The surface that this binder covers on its target is a greasy patch ringed by acidic side chains. The target is a DNA-binding response regulator of the OmpR family from Streptosporangiales, and the binder is a 67-residue minibinder. Both the structures and the verdicts on binding here are computed, not measured.

Target sequence: MRVLIVEDEAALADIVAEGLRDEGIAADVAYDTDSGTMLATTHKYDVIVLDRDTPALGYEDTRRRLAASRARLLVVAAPGDLETSPGADAYLTKPFTYPELIERVRALGTGGGHRVGL

Starting binder sequence: NPEDKKLVEELAKNMIDYIEEYGKDKKELRFLQALTVSMSRKIARKFGNPELGELFLEKVEKVFEKR

Modelled complex:
């Protein structure tokens, strides 16, 4: 399973990626949405973890670009922002624990439905 | 804005509850510390008010001292 982390706070992004790798999950990091969409279109990911508050783009434009990748989308957002973050496959609200993130990523990556290898 | 301040105080309370429940594990504590800093900066940006980000961080940092 391969995961893309899109998060502009580098210390957090790196800790999240380290945690996934400690669980045997391949992880790449993008520190902005342009890099994230480039990686998503040039590599195959099973799950993309998108921080809703990554600056520079509106959520809907970012979601649409990532949707072309066929990866499952996990959106991380503050509680008040979920209403403006439609169209993800799963959500996590801040704050969250490291195990909660890993559990959600694994559930999406194993695909409870129709995400069979592409 | 009093409503913004109330929201920030609620976010801080939720983070404090998480740190107190889950922060005994060293790896989890490192993660929650990084998340705290990220949330502080994004609060300041979202509301256009650095004092709100500082309020969040100040309230949450007290709990890290209890480790």
């Amino acid at each position: 399973m391969r995961v893309l982390i899109v998060e502009d706070e580098a210390a957090l992004a790196d800790i999240v990626a380290e945690g996934l790798r400690d669980e045997g999950i391949a992880a790449d990091v993008a520190y902005d949405t342009d890099s994230g969409t480039m990686l998503a279109t040039t590599h195959k990911y099973d799950v993309i973890v998108l921080d809703r508050d990554t600056p520079a783009l509106g959520y809907e434009d970012t979601r649409r670009r990532l949707a072309a990748s066929r990866a499952r989308l996990l959106v991380v957002a503050a509680p008040g922002d979920l209403e403006t973050s439609p169209g993800a496959d799963a959500y996590l609200t801040k704050p969250f624990t490291y195990p909660e993130l890993i559990e959600r990523v694994r559930a999406l990556g194993t695909g409870g439905g129709h995400r069979v290898g592409l | 804005n009093p409503e913004d301040k109330k929201l920030v105080e609620e976010l801080a309370k939720n983070m404090i509850d998480y740190i107190e429940e889950y922060g005994k594990d060293k790896k989890e504590l490192r993660f929650l510390q990084a998340l705290t800093v990220s949330m502080s900066r994004k609060i300041a940006r979202k509301f256009g008010n650095p004092e709100l980000g500082e309020l969040f961080l100040e309230k949450v940092e007290k709990v890290f001292e209890k480790r």

In the model, the target's greasy patch is formed by Leu12, Ile15, Pro95, Phe96 and Tyr98, with Thr97 among them. Around it lie the acids Asp8, Glu9, Glu18, Asp22, Asp51, Asp53 and Asp81, and one basic residue, Lys94. The binder meets this surface with helices 1 and 2. Met15, Tyr18, Phe31 and Leu35 cover the greasy part, while Lys27, Arg30, Arg41, Lys42, Arg45 and Lys46 face the acids. This sequence is the first parent sequence.

What happens when Glu28, on binder helix 2, becomes arginine (E28R)?

The trial ranks worse than the parent sequence, which stays as it is. Glu28 touches the target's Thr97 and Tyr98 and hydrogen-bonds to the backbone of Tyr98. Arg28 gives all of that up and rests on Pro99 instead. Binder Tyr18 gains a hydrogen bond to Glu100, but that apparently doesn't make up for the lost contacts.

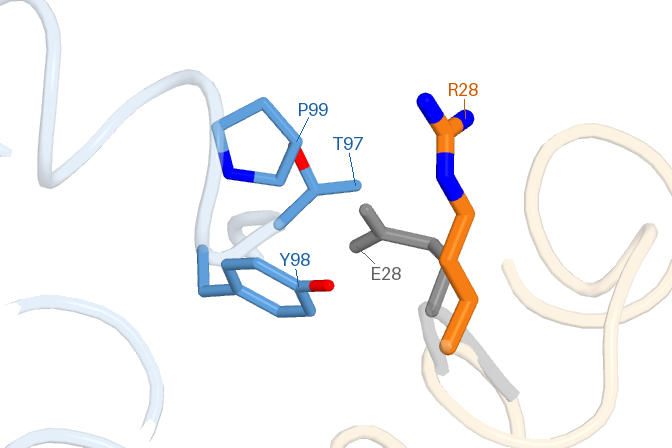
E28R, with the old side chain gray, the new one orange and the target's Thr97, Tyr98 and Pro99 blue. These views use one predicted model apiece and draw its polar contacts as dashes; the text counts only contacts that most of the models share.

On helix 1, Leu11 becomes valine and Tyr18 becomes isoleucine (L11V, Y18I). Does the pair matter?

The model sees about the same binding, and the parent sequence is kept. Residue 11 has at most a marginal contact, with the target's Pro79. Tyr18 covers Pro95, Phe96 and Thr97, whereas Ile18 holds only Pro95. Binder Met39 picks up Pro95 as well, which may offset part of the loss.

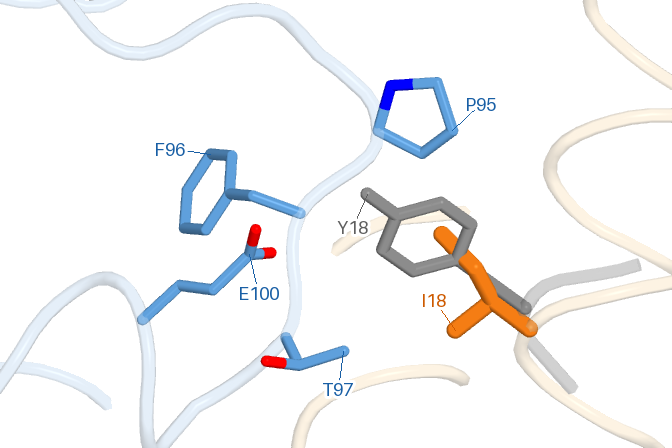
Y18I beside the target's Pro95, Phe96, Thr97 and Glu100.

And if Tyr18 loses only its hydroxyl group, becoming phenylalanine (Y18F)?

This edit ranks better, and Phe18 is carried forward in the new parent sequence. The ring still lies against the target's Pro95, Phe96 and Thr97, although binder Asn14 loses its touch on Pro95. A likely reason is that a purely nonpolar ring suits this greasy spot better than one bearing a polar group.

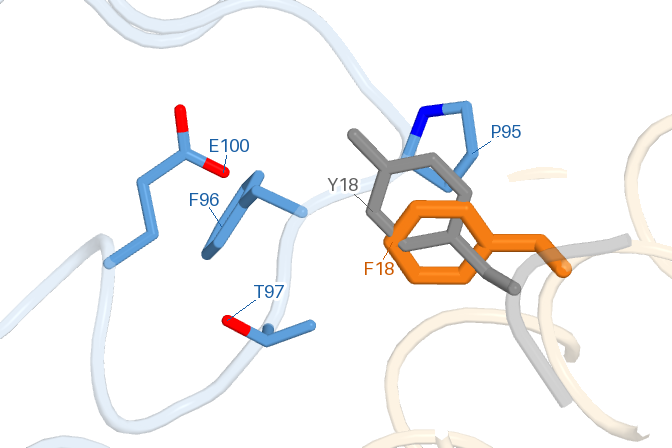
Y18F beside the target's Pro95, Phe96, Thr97 and Glu100.

Ile43, on helix 2, has no lasting contact with the target. What does trimming it to valine (I43V) do?

Predicted binding is essentially unchanged, so the parent sequence stands. Val43 doesn't reach the target either. Nearby, Ser38 gains a hydrogen bond to Lys94 and Lys42 a salt bridge with Asp53, while Phe31 lets go of Leu12 and Val16. These shifts may simply cancel out.

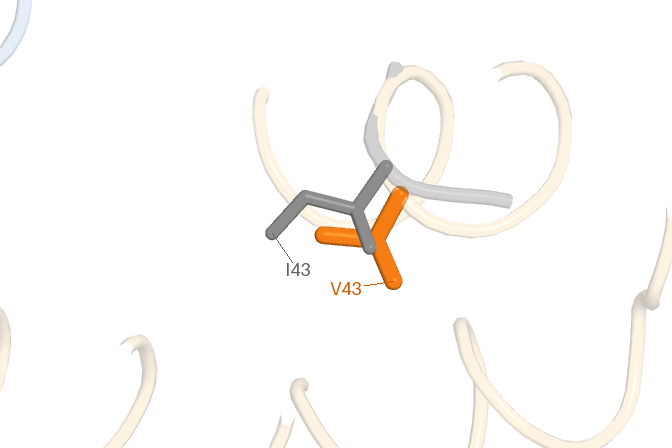
I43V, with no target residue close enough to be drawn.

Leu32, also on helix 2, only grazes the target's Phe96. What if it becomes alanine (L32A)?

The variant is less likely to bind, by the model, and is not kept. Ala32 no longer reaches the target, and neighboring Glu28 loses Thr97, Tyr98 and its hydrogen bond to the Tyr98 backbone. Leu32 may therefore matter mostly as a bulky support that helps hold Glu28 in place.

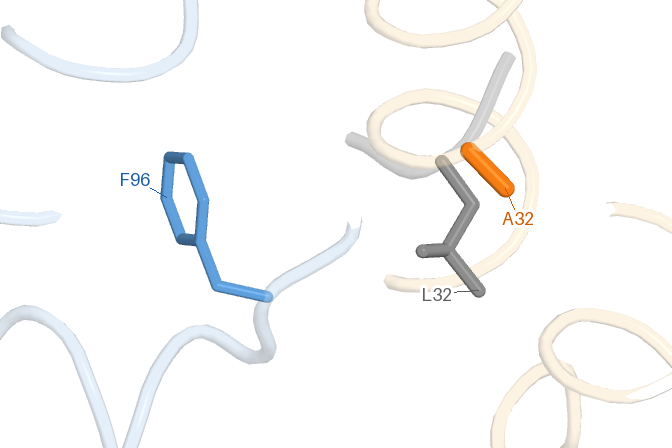
L32A beside the target's Phe96.

Suppose two basic residues of helix 2 change together: Lys27 to arginine and Arg41 to leucine (K27R, R41L). Which way does the balance tip?

Neither way: the trial ranks level with the parent sequence, which remains. Arg27 keeps its contacts with Tyr98 and trades a salt bridge with Asp22 for one with Glu23. Leu41 still touches Glu9 but loses the salt bridge to it. Since position 27 stays positive, little may change there; the pair can't show what Leu41 costs alone.

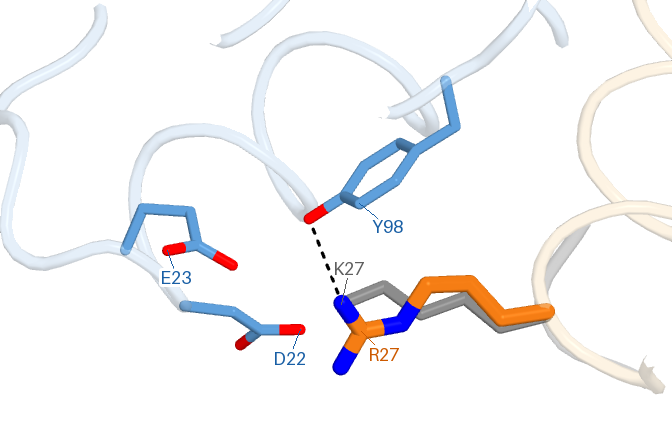
K27R beside the target's Asp22, Glu23 and Tyr98.

Next, Glu28 becomes glutamine and Ser38 becomes arginine (E28Q, S38R). Do new charged contacts help?

The pair is a poorer predicted binder, and the parent sequence stays. Gln28 keeps Thr97 and the hydrogen bond to the Tyr98 backbone, but not its packing against Tyr98. Arg38 forms salt bridges with Glu7, Asp8 and Asp51, yet it also sits near Lys94, and repulsion between the two positive charges is a plausible cost. The trial can't separate the two edits.

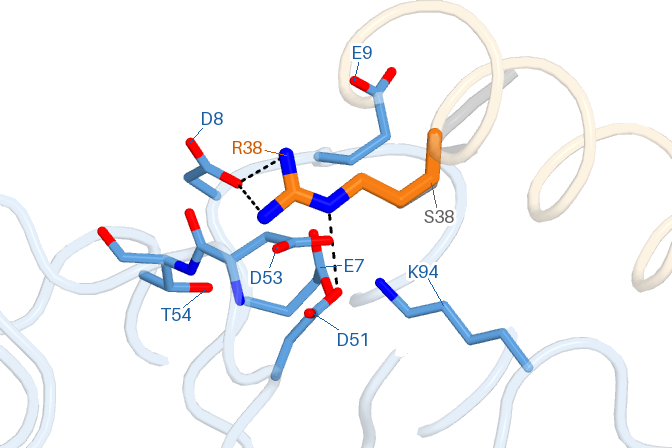
S38R beside the target's Glu7, Asp8, Glu9, Asp51, Asp53, Thr54 and Lys94.

What follows from three edits at once, Tyr22 to leucine, Ala34 to lysine and Arg45 to alanine (Y22L, A34K, R45A)?

The trio is predicted to bind worse, so nothing is carried forward. Leu22 still meets Thr97. Lys34 leaves Leu12 for Ile15, placing a charge by a greasy side chain, and Ala45 loses the salt bridge to Asp8. Either of those last two changes could contribute; the trial doesn't say which.

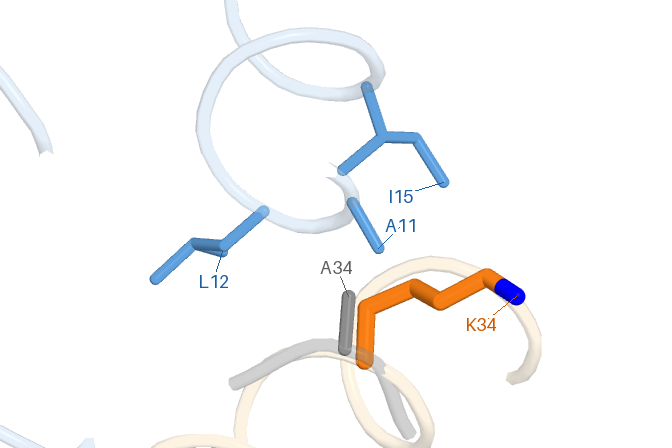
A34K beside the target's Ala11, Leu12 and Ile15.

How does the design respond when Glu9 on helix 1 and Phe31 on helix 2 both become leucine (E9L, F31L)?

The pair ranks far better, and both leucines join the parent sequence. Residue 9 has no lasting target contact before or after. Phe31 spans Leu12, Ile15, Val16, Phe96, Thr97 and Tyr98; Leu31 keeps only the last three. Ser38 gains a hydrogen bond to Lys94 and Lys42 a salt bridge with Asp53, while Arg45 loses Asp8. A smaller greasy side chain may simply fit better here, but the contacts alone don't explain so large a gain.

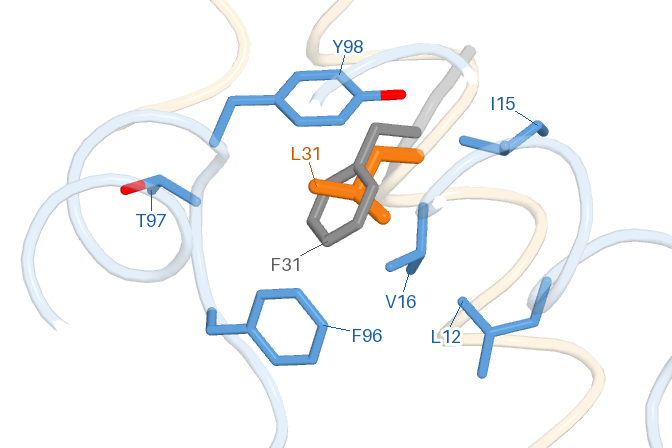
F31L beside the target's Leu12, Ile15, Val16, Phe96, Thr97 and Tyr98.

Can helix 2 take two small changes, Leu32 to valine and Ala34 to serine (L32V, A34S)?

The model says no: predicted binding drops sharply, and the parent sequence holds. Val32 loses the slight touch on Phe96. Ser34 still meets Leu12, and Arg45 even gains a hydrogen bond to the Asp53 backbone. Serine's polar group may sit poorly against Leu12, but the contacts don't account for the size of the drop.

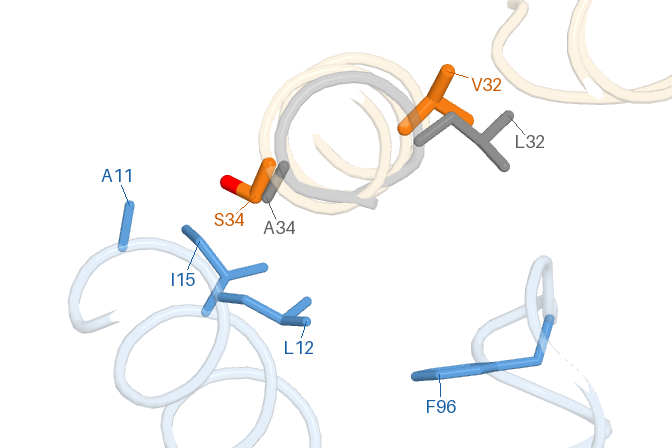
A34S and L32V beside the target's Ala11, Leu12, Ile15 and Phe96.

Glu58 lies on helix 3, away from the target. Does making it asparagine (E58N) register at all?

Hardly: the trial ranks about the same, and the parent sequence is retained. Neither side chain has a lasting contact with the target, which probably explains why losing the charge makes so little difference.

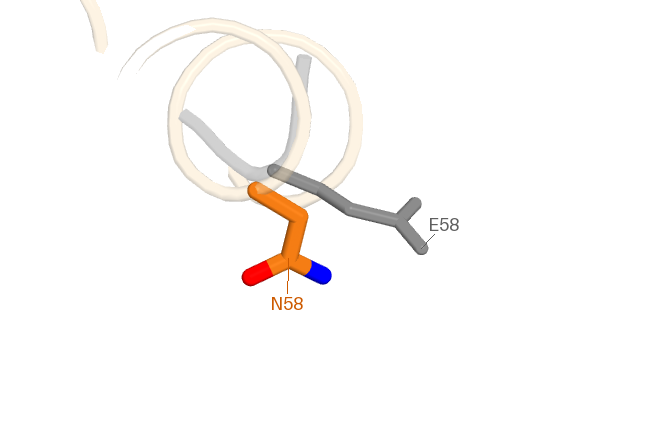
E58N, with no target residue close enough to be drawn.

What if Glu28 becomes a large aromatic, tryptophan, while Arg41 becomes leucine (E28W, R41L)?

The pair ranks far worse and is dropped. Trp28 touches Thr97, Tyr98 and Pro99, more of the target than Glu28 did, but it loses the hydrogen bond to the Tyr98 backbone. Leu41 loses the salt bridge with Glu9 and merely brushes it. Extra aromatic contact seemingly doesn't replace these polar links, though the two edits' shares are unknown.

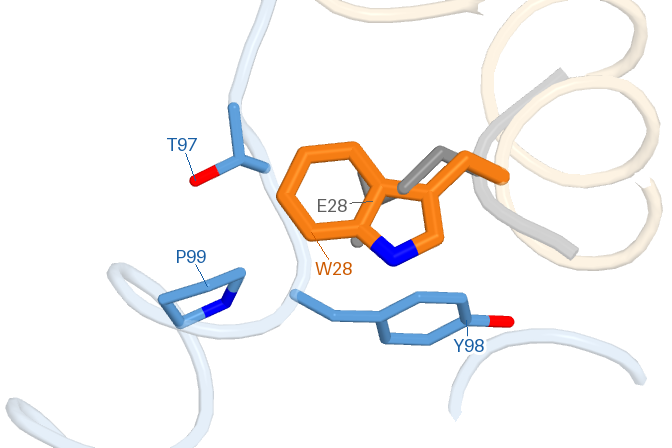
E28W beside the target's Thr97, Tyr98 and Pro99.

Three helix 2 positions change next: Glu28 to tyrosine, Leu31 to alanine and Leu35 to glycine (E28Y, L31A, L35G). What is left of the interface?

Little that can be trusted: the trio is much less likely to bind, by the model, and the parent sequence stays. The variant has no reliable predicted placement, so its new contacts can't be read. In the parent sequence, Leu31 and Leu35 together cover Leu12, Lys94, Pro95, Phe96, Thr97 and Tyr98. Losing that much greasy bulk is a plausible cause, though no single edit can be blamed.

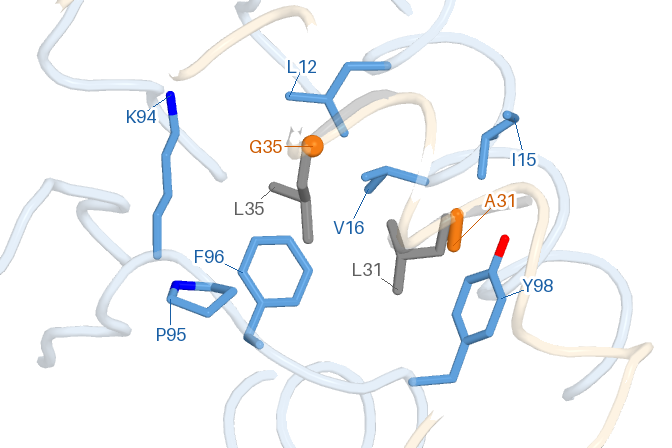
L31A and L35G, laid onto the earlier design's pose, near the target's Leu12, Ile15, Val16, Lys94, Pro95, Phe96 and Tyr98.

Now Lys27 becomes arginine, Glu28 isoleucine and Arg30 tyrosine (K27R, E28I, R30Y). How does the trio fare?

It is predicted to diminish binding severely, and none of it is kept. Again the variant's placement is too uncertain to read. The parent sequence has Lys27 paired with Asp22, Glu28 bonded to the Tyr98 backbone and Arg30 paired with Glu18. Ile28 and Tyr30 can't carry those charges, which may be part of the problem.

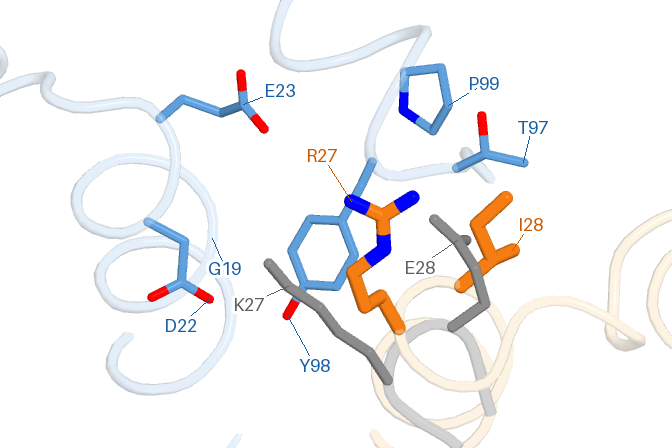
E28I and K27R, laid onto the earlier design's pose, near the target's Gly19, Asp22, Glu23, Thr97, Tyr98 and Pro99.

What do Asn1 to glycine, Ile19 to valine and Lys42 to threonine (N1G, I19V, K42T) do together?

They are predicted to boost binding, and all three enter the parent sequence. Residues 1 and 19 have no lasting target contact in either version. Lys42 makes salt bridges with Asp53 and Asp81; Thr42 keeps a hydrogen bond and packing at Asp53, where Arg45 now adds a salt bridge. Arg45 may thus supply the charge that Lys42 gave, but credit can't be divided among the three edits.

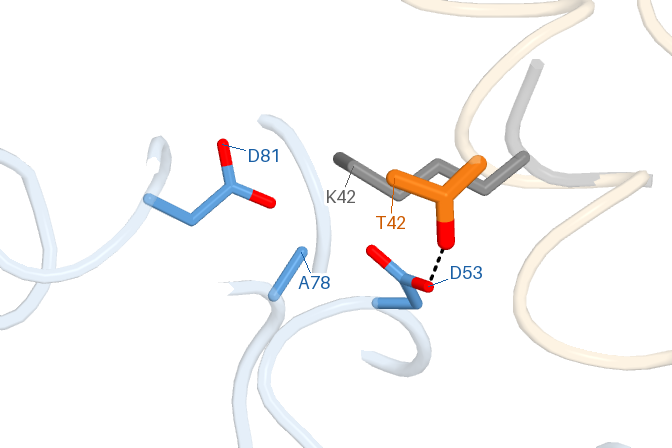
K42T beside the target's Asp53, Ala78 and Asp81.

Would a shorter acid at position 28 work alongside a returning aromatic at position 31 (E28D, L31F)?

Not according to the model, which ranks the pair far worse; the parent sequence remains. Asp28 only skims Tyr98 and loses both Thr97 and the backbone hydrogen bond. Phe31 adds Ile15 to the contacts Leu31 makes. The acid's charge is unchanged, so its shorter reach is a likely weakness, but the return of Phe31 may also hurt.

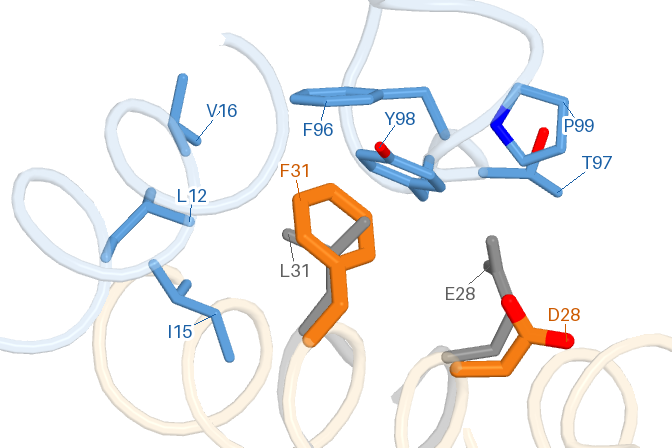
L31F and E28D beside the target's Leu12, Ile15, Val16, Phe96, Thr97, Tyr98 and Pro99.

Finally, Lys6 becomes glutamate, Tyr22 asparagine and Leu35 isoleucine (K6E, Y22N, L35I). Is the interface disturbed?

Not noticeably: the trio ranks about the same, and the parent sequence is unchanged. Residue 6 doesn't engage the target, and Asn22 still meets Thr97. Ile35 loses Leu12 but keeps Lys94, Pro95 and Phe96, perhaps because it is as greasy as leucine and similar in size.

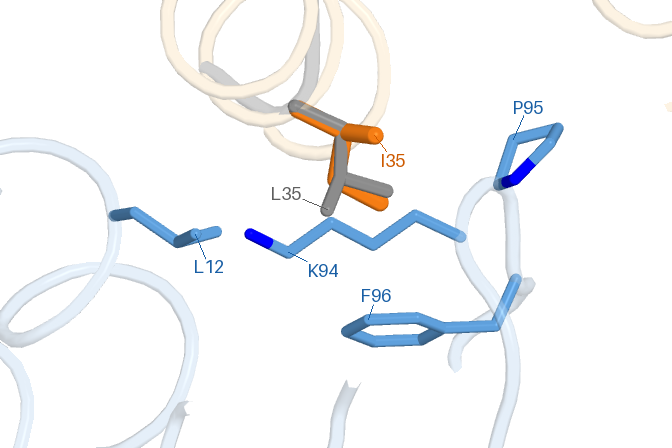
L35I beside the target's Leu12, Lys94, Pro95 and Phe96.

The best predicted design is therefore the parent sequence that carries Y18F, E9L, F31L, N1G, I19V and K42T. It ranks far better than the starting binder.

Final binder sequence: GPEDKKLVLELAKNMIDFVEEYGKDKKELRLLQALTVSMSRTIARKFGNPELGELFLEKVEKVFEKR

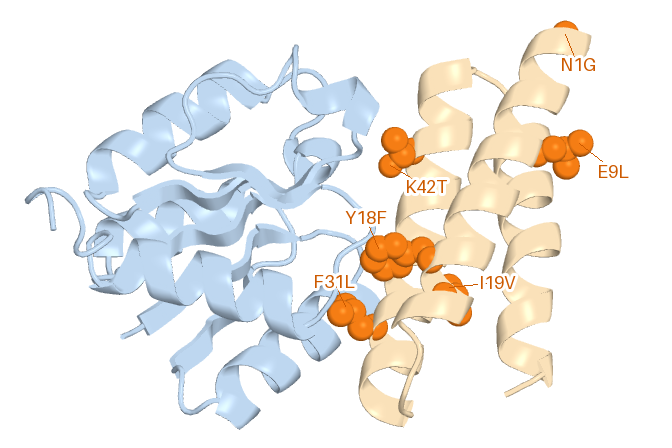
The whole final complex, with the target pale blue, the binder pale orange and the side chains that differ from the start shown as orange spheres.

What does this target want from a binder? The predictions favor a greasy center. Phe18 covers Pro95, Phe96 and Thr97, and its gain over tyrosine is the clearest lesson because that edit was tried alone. Leucine at 31 looks better than phenylalanine, though other edits came with it each time. Position 35 wants a greasy side chain, with isoleucine apparently tolerated. Position 34 seems to want small, nonpolar alanine against Leu12, and Leu32 is worth keeping despite its slight contact.

Glu28 is the polar exception: it meets Thr97 and Tyr98 and bonds to the Tyr98 backbone. All six replacements tried there rank worse, although only arginine was tested alone.

Around this center, the predictions favor basic side chains facing the acids: Lys27 to Asp22, Arg30 to Glu18, Arg41 to Asp8 and Glu9, Arg45 to Asp53 and Asp81, and Lys46 to Asp81. Not every site needs a charge, since Thr42 sits well at Asp53 in the best design. What to avoid, with some doubt because edits were combined, is added positive charge near Lys94, polar or charged groups at position 34, and the loss of greasy bulk along helix 2.